A glutamate on one helix of the bacterial protein TnpV makes hydrogen bonds with three residues of the starting nanobody at once. Around it lies a mostly helical site that mixes charged and hydrophobic side chains. Every structure and every effect on binding described here is computed, and none is measured.

The target: MKEKIIENGIEYVKRGDYYYPNVEVPKKRYPIGVYGRLHKEFIKEYRKGFYTSLILQGKLDEYIYEIDREAYNMLNDLISKYAEQEGVTEKLKAENQMLWVQRMNNIRSRVTDIVNSDFIFV

The starting nanobody: QVQLQESGGGLVQPGGSLRLSCAASGDVSSIYELGWYRQSPGKQRELVATIYSSGAAIHVYSVKGRFTISRENAKNAWYLQMNSLKPEDTGVYYCHARLRRFGQSWGQGTQVTVSS

Computed backbone of the complex, before any changes:
Amino acid sequence: MKEKIIENGIEYVKRGDYYYPNVEVPKKRYPIGVYGRLHKEFIKEYRKGFYTSLILQGKLDEYIYEIDREAYNMLNDLISKYAEQEGVTEKLKAENQMLWVQRMNNIRSRVTDIVNSDFIFV
Amino acid sequence: QVQLQESGGGLVQPGGSLRLSCAASGDVSSIYELGWYRQSPGKQRELVATIYSSGAAIHVYSVKGRFTISRENAKNAWYLQMNSLKPEDTGVYYCHARLRRFGQSWGQGTQVTVSS
Repeated sequence: MKEKIIENGIEYVKRGDYYYPNVEVPKKRYPIGVYGRLHKEFIKEYRKGFYTSLILQGKLDEYIYEIDREAYNMLNDLISKYAEQEGVTEKLKAENQMLWVQRMNNIRSRVTDIVNSDFIFV
Repeated sequence: QVQLQESGGGLVQPGGSLRLSCAASGDVSSIYELGWYRQSPGKQRELVATIYSSGAAIHVYSVKGRFTISRENAKNAWYLQMNSLKPEDTGVYYCHARLRRFGQSWGQGTQVTVSS
């Protein structure tokens, strides 16, 4: 009995009583941060059909990685826009570093809320 | 995919007002950021204002206090109310949307001309 067969250009290997495609799908490493983990849990709980579809397609890790990266980009873009609009500049940092830190912390808090509500928990 | 269609541009005298509209169709639920940009001849396209689903809005310094971006969710429409218009506000105004998964879409643009 052959351990391997080729049919229609695809190699099959015997595993128990059945032949399976001998196709090695590379596992890519997708480092994700907090936003990716939060979104993953959100869709697992509140978007079950979508979550299951991603698992069946083998696309979950790639999707979550994309969301994680995009959330970080959104966070940084928003921080930059609010800092410019509110005068939280390098000039302010040089003149009054304590005030600059206080205002930047306030901006970061508000921006985090926006990213969570408008991008992650959707 | 999302399609954006601007309207409301035109010719107006200094000190006048215009209201630009942006109507969105298609997968509008994927939009998390909507912005207005403008481009004067020979210059690069520049941000004017943005708005997020939460209602948070950001206006650039040169239009703050004169322009207001807003959203009407029931119509999938966004607006830019432009008051106290100046000749330097002349240009083509574009609606722009950022969509989840690194998507974005631009409208075709609408001309705003501020001249006596």

Numbering runs sequentially along each chain, with no antibody scheme. The glutamate is the target's E70, held by the nanobody's CDR1 and CDR3, while CDR2 stretches from the target's Y82 and Q85 to its I114 and D118. Mutations are always in the nanobody, and each mutant is compared with the parent sequence, the best design up to that point.

We begin in CDR2 with S53R/A56D/A57T. S53 rests against the target's D118, A56 against I114, and A57 grazes Y82 and Q85. The combination is predicted to be neutral, so the parent sequence stays. R53 gains a backbone hydrogen bond to D118 and the nanobody's R100 gains one to the backbone of V122, but S54 loses one to D118. These changes may cancel.

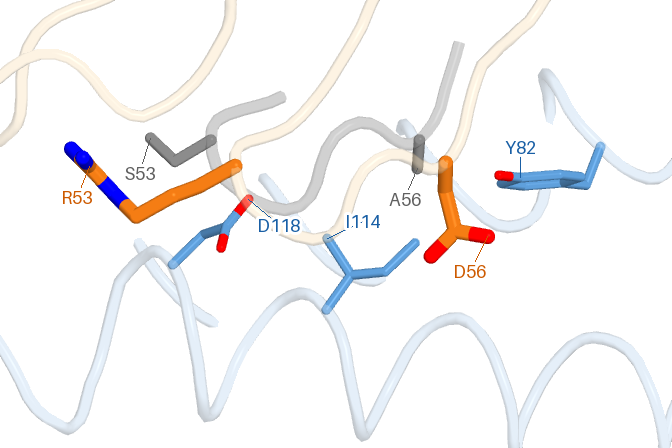
S53R and A56D near Y82, I114 and D118, with old side chains in gray, new ones in orange and target residues in blue. Here and below, any dashes link polar atoms that lie close in one sampled model; some don't hold up in repeat predictions, and the text doesn't count them.

Y52L/L99W changes a CDR2 tyrosine lying on the target's M74, L78 and I114, and a CDR3 leucine that brushes E70. The modelled interface improves, and both mutations are carried forward. L52 keeps L78 and I114 but gives up M74, A56 comes away from I114, and W99 remains peripheral. A compact aliphatic side chain may fit this hydrophobic patch better than a ring, though neither mutation is tested alone.

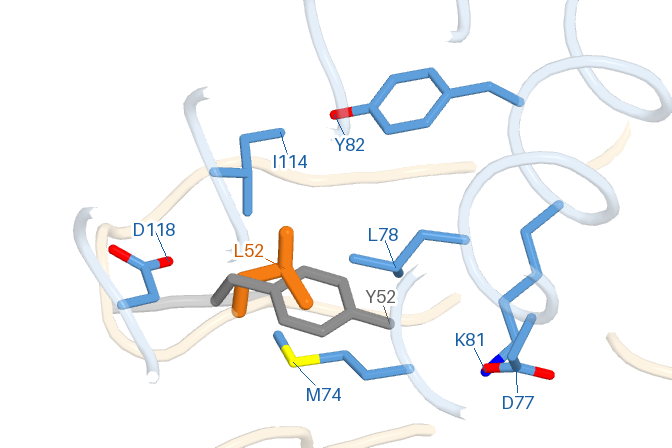
Y52L among the target's M74, L78 and I114.

In CDR3, R100Y/G103D replaces an arginine that leans on the target's F119 and hydrogen-bonds to its backbone, and a glycine at the edge of E70. The pair is predicted to be strongly deleterious, leaving no reliable binding pose. Tyrosine may be unable to mimic arginine's reach to the backbone, and aspartate would bring negative charge close to E70.

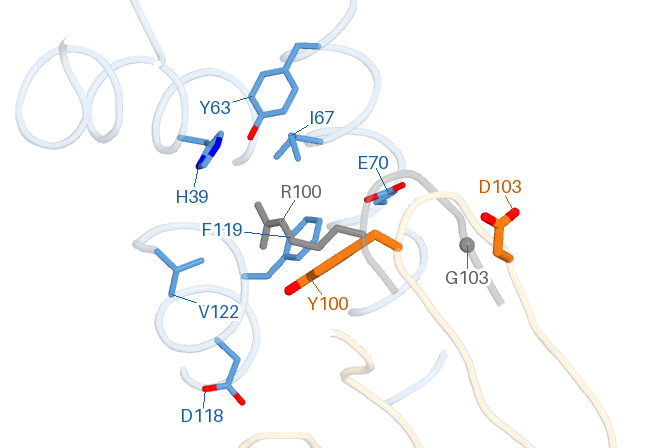
R100Y and G103D with the target's E70, F119 and V122.

R98K/R100F changes the same arginine, along with CDR3's R98, which sits near the target's similarly charged K81. Here the modelled interface deteriorates. K98 forms a salt bridge with D77, and F100 packs against F119 and V122, but the hydrogen bond to F119's backbone is gone. That loss plausibly outweighs the gains.

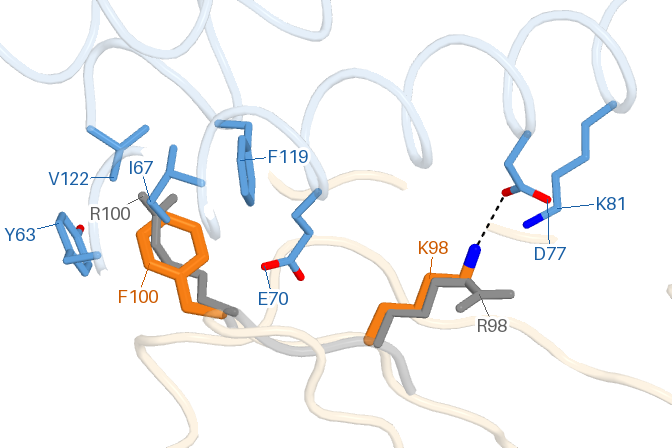
R100F and R98K with the target's D77, K81, F119 and V122.

Y32F/L52F/W99Y/F102W puts new aromatics in all three loops. CDR1's Y32 hydrogen-bonds to the target's E70 and lies on M74 and F119, L52 covers L78 and I114, W99 skims E70, and CDR3's F102 meets E66, R69 and E70. The set is predicted to be deleterious, although F52 adds M74 and D118, W102 adds N73, and the nanobody's R98 pairs with D77. F32 has no hydroxyl to offer E70, which may matter more than the extra packing.

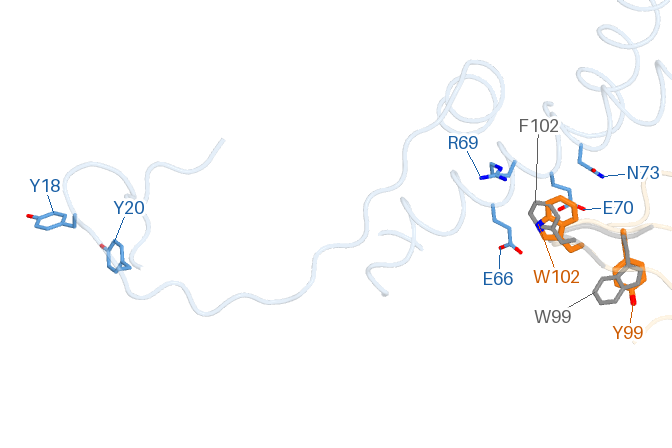
F102W and W99Y near the target's E66, R69, E70 and N73.

S54F/A56K/R100F alters a CDR2 serine bonded to the target's D118 through both side chain and backbone, an alanine just touching Y82, and the arginine on F119. The modelled interface deteriorates sharply, and the nanobody cannot be placed with confidence. R100F appeared earlier with a milder result, so the bulky newcomers in CDR2 probably add to the damage.

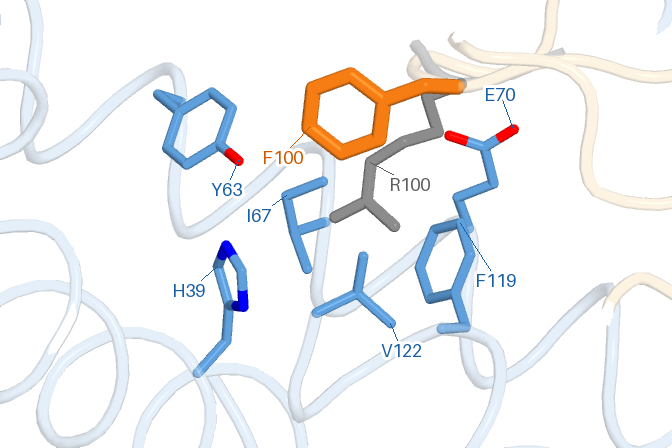
R100F near the target's I67, F119 and V122, laid onto the parent's pose.

Next is E33D/S53R/S54G/A57T. CDR1's E33 forms a salt bridge with the target's K81 while sitting near the acidic D77. S53 now only grazes D118, S54 hydrogen-bonds to it, and A57 brushes Q85. This mutant is predicted to be beneficial and becomes the parent sequence. D33 keeps the salt bridge, G54 keeps the backbone bond, and R53 lies along D118 and V122, bonding to D118's backbone. Since S53R and A57T were part of a neutral mutant before, the gain may depend on their company, perhaps a flexible glycine that lets the arginine settle.

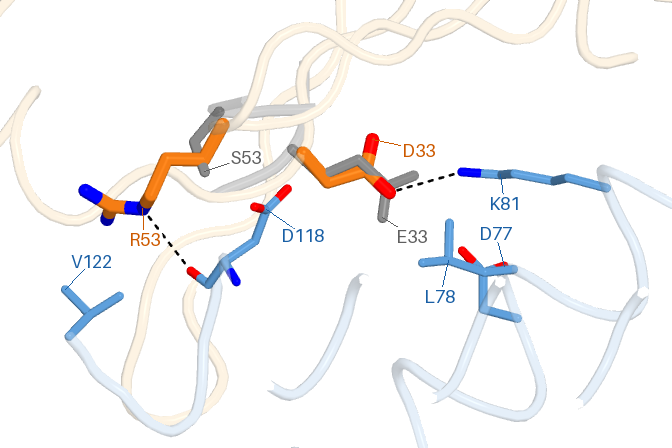
E33D and S53R with the target's D77, K81, D118 and V122.

Y32F/R53E/R98F/R101K changes the tyrosine on the target's E70, the arginine on D118, the arginine near K81, and CDR3's R101, which touches Y63, pairs with E66 and bonds to E70 through its backbone. The effect is predicted to be severely deleterious, with no dependable pose. Likely contributors are the missing hydroxyl and a glutamate facing the acidic D118.

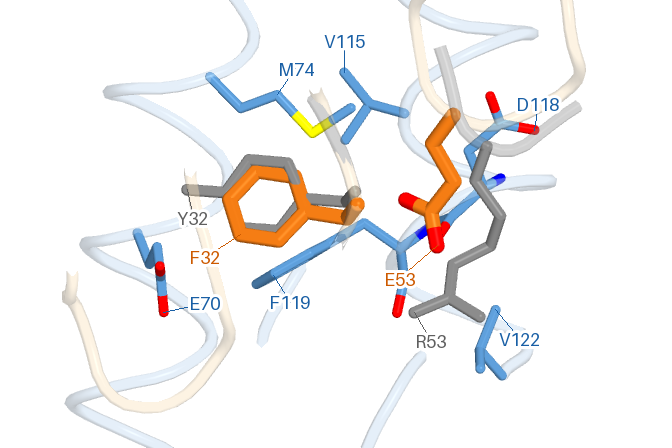
Y32F and R53E near the target's E70, M74, D118 and F119, laid onto the parent's pose.

In R53I/A56H/R100G/F102M, the outgoing arginines bond to the target's backbone at D118 and F119, A56 skims Y82 and I114, and F102 lies over E66, R69 and E70. The modelled interface deteriorates badly, and no convincing complex emerges. Losing both arginines may release the target's C-terminal end, though four simultaneous mutations leave the cause open.

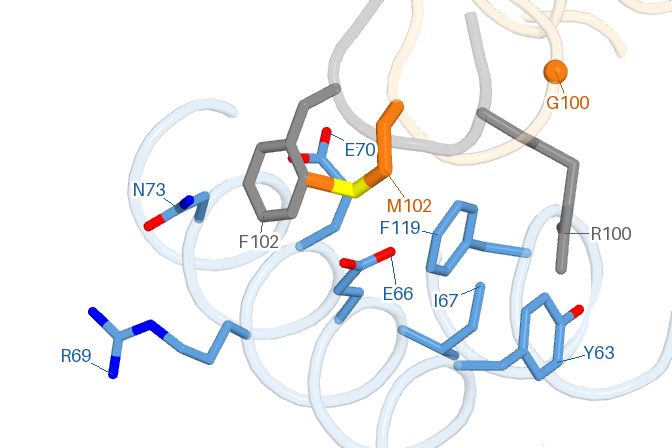
F102M and R100G with the target's E66, R69, E70 and F119.

D33T/R53N/H59M targets the aspartate paired with the target's K81, the arginine on D118 and V122, and a CDR2 histidine whose backbone bonds to Q85. It is predicted to be highly deleterious. M59 keeps its backbone bond, but T33 loses the salt bridge and N53 makes no lasting contact. The nanobody's G54, R101 and F102 also lose their backbone bonds to D118 and E70. New contacts with K81 and D77 apparently cannot compensate for such widespread loosening.

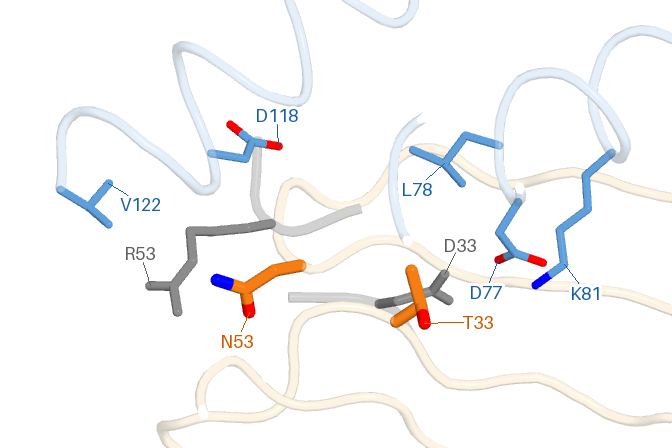
D33T and R53N with the target's D77, K81, D118 and V122.

L34V/R98K/R101L combines a CDR1 position that makes no steady contact with the arginine near the target's K81 and the arginine on Y63 and E66. The modelled interface improves, and all three mutations join the parent sequence. K98 forms a salt bridge with D77. L101 gives up the one with E66 but packs on Y63 and I67, keeping its backbone bond to E70. Leucine may suit this hydrophobic pair better than a charged side chain, although the credit cannot be divided.

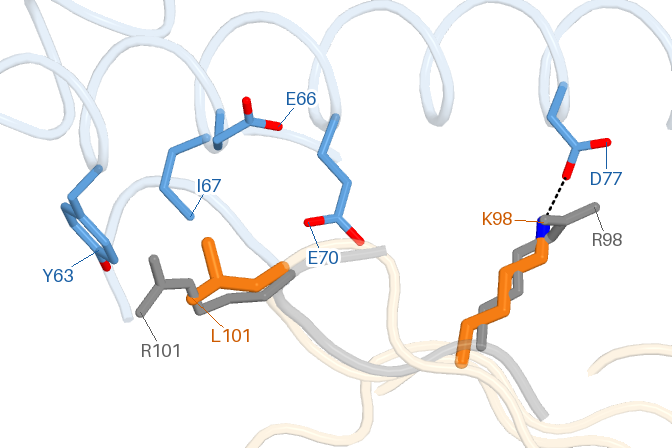
R101L and R98K with the target's Y63, E66, I67, E70 and D77.

T50A/L52M/R53H/L101V changes a CDR2 threonine that grazes the target's K81, the leucine on L78 and I114, the arginine on D118, and the leucine on Y63 and I67. Modest as they look, these mutations are predicted to be strongly deleterious, and no trustworthy pose remains. Histidine and valine may be too short to reach their predecessors' partners.

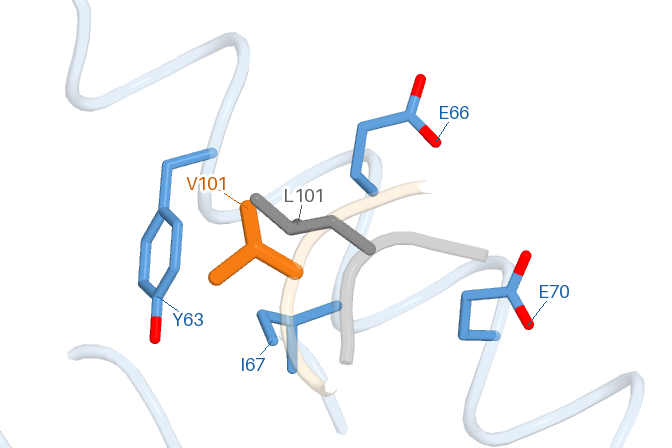
L101V beside the target's Y63, E66, I67 and E70.

With Y32S/D33E/T50S/G103I, the tyrosine on the target's E70, M74 and F119 is replaced, as are the aspartate paired with K81 and two residues that only brush K81 and E70. The modelled interface deteriorates greatly. E33 preserves the salt bridge, but S32, S50 and I103 touch nothing consistently, and L101 slips off I67. The missing tyrosine is the likeliest cause, since it supplied both packing and a hydrogen bond.

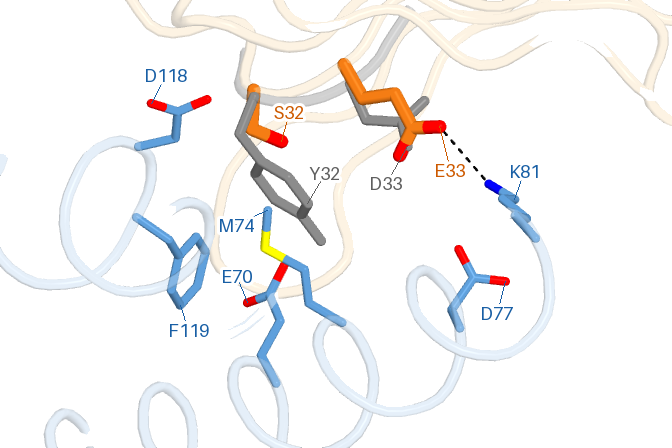
D33E and Y32S with the target's E70, M74, K81 and F119.

K98R/F102I/G103R stays within CDR3, where K98 pairs with the target's D77, F102 covers R69 and E70, and G103 skims E70. The predicted effect is heavily deleterious. R98 retains the salt bridge, so the trouble probably lies further along the loop. I102 loses R69 and the backbone bond to E70, R103 finds no stable partner, and the nanobody's Y32 also lets go of E70.

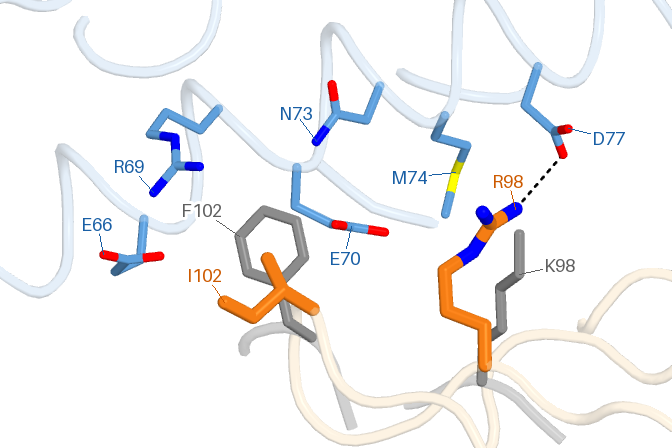
F102I and K98R with the target's R69, E70 and D77.

T50W/I58L/R100N/F102Q spans CDR2 and CDR3. T50 grazes the target's K81, I58 lies across K81, Y82 and Q85, R100 now touches I67 and bonds to the backbone of F119 and V122, and F102 covers R69 and E70. The modelled interface deteriorates markedly as the nanobody shifts position. W50 reaches M74 and L78, but L58 loses Q85, N100 and Q102 make almost no contact, and Y32 loses its bond to E70. The tryptophan may push the nanobody aside while the weakened CDR3 fails to hold it.

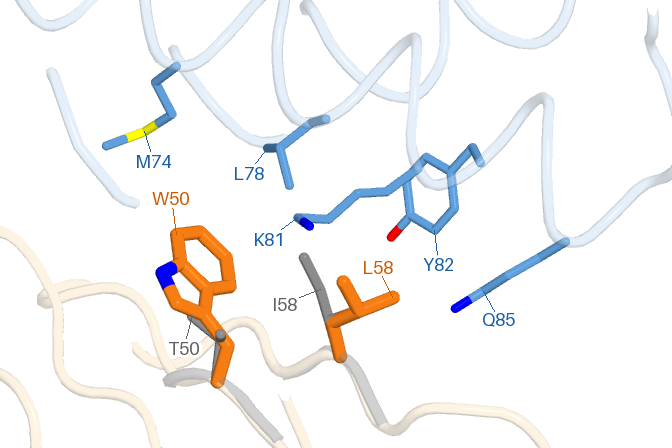
I58L and T50W near the target's M74, L78, K81 and Y82, with the parent laid onto the new pose.

I58D/K98V exchanges the isoleucine on the target's K81, Y82 and Q85 and the lysine paired with D77. The two are predicted to be very deleterious, with no credible pose. Aspartate could in principle pair with K81, but it probably pays a large penalty for being buried against Y82, and valine cannot form a salt bridge.

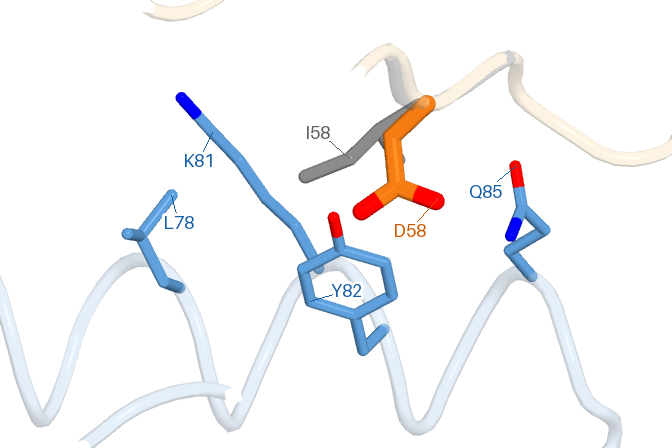
I58D beside the target's K81, Y82 and Q85, laid onto the parent's pose.

A56Y/I58Q changes that isoleucine together with the alanine that brushes the target's Y82 and I114. The modelled interface deteriorates by a wide margin. Y56 packs on Y82 and Q58 hydrogen-bonds to Q85, but position 58 loses K81 and Y82, and R53 loses its backbone bond to D118. A polar contact seems a poor substitute for isoleucine's packing, though the tyrosine could also be crowding the loop.

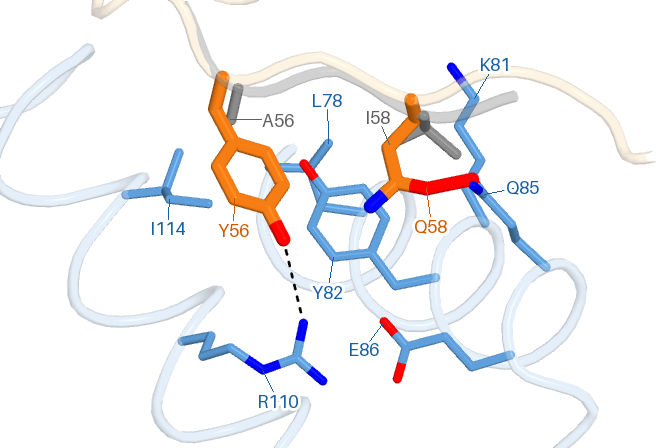
I58Q and A56Y with the target's K81, Y82, Q85 and I114.

Y32F/G54V/I58S/F102A alters the tyrosine and phenylalanine on the target's E70, the glycine bonded to D118, and the isoleucine on Y82. It is predicted to be strongly deleterious, and the pose becomes uncertain. Removing a hydroxyl and two hydrophobic side chains while restricting the CDR2 backbone probably weakens several anchors at once.

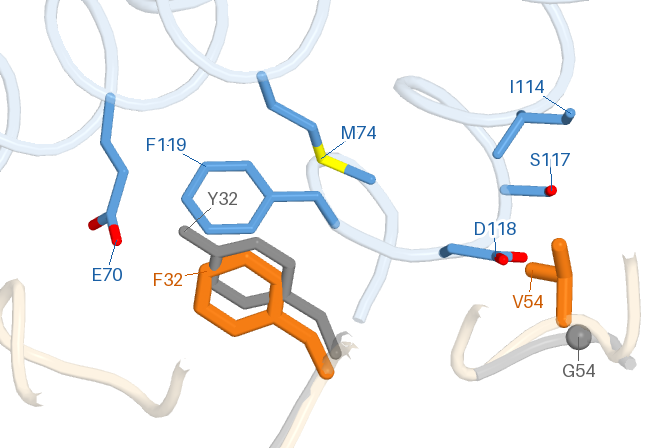
Y32F and G54V near the target's E70, M74, D118 and F119, laid onto the parent's pose.

The best design is therefore the L34V/R98K/R101L mutant, which also carries Y52L/L99W and E33D/S53R/S54G/A57T. Its modelled interface is confidently placed and greatly improved over the start.

Its sequence: QVQLQESGGGLVQPGGSLRLSCAASGDVSSIYDVGWYRQSPGKQRELVATILRGGATIHVYSVKGRFTISRENAKNAWYLQMNSLKPEDTGVYYCHAKWRLFGQSWGQGTQVTVSS

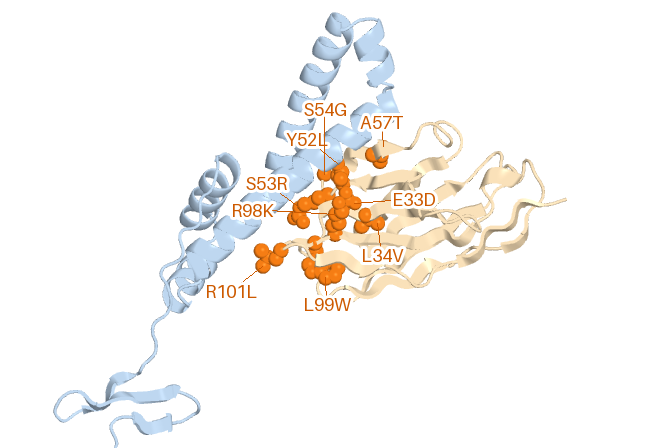
The final complex, with the target in pale blue, the nanobody in pale orange and side chains that differ from the start as orange spheres.

The predictions favor a binder that surrounds the target's E70, with a tyrosine at 32 whose ring also covers M74 and F119, and backbone hydrogen bonds from 101 and 102. They favor hydrophobic side chains in several places: leucine at 52 for L78 and I114, isoleucine at 58 for K81, Y82 and Q85, leucine at 101 for Y63 and I67, and phenylalanine at 102 for R69 and E70. The target's neighboring K81 and D77 are best met by an acid at 33 and a base at 98. Its C-terminal end, from D118 to V122, suits arginines at 53 and 100, with a small residue at 54 offering its backbone to D118.

Because the mutations come in groups, these preferences are inferences. The predictions disfavor mutants that remove the hydroxyl at 32 or the arginine at 100, put a polar residue at 58, shrink 102, or add bulk at 54, 56 or 103. Extra contacts elsewhere do not appear to make up for losing these anchors.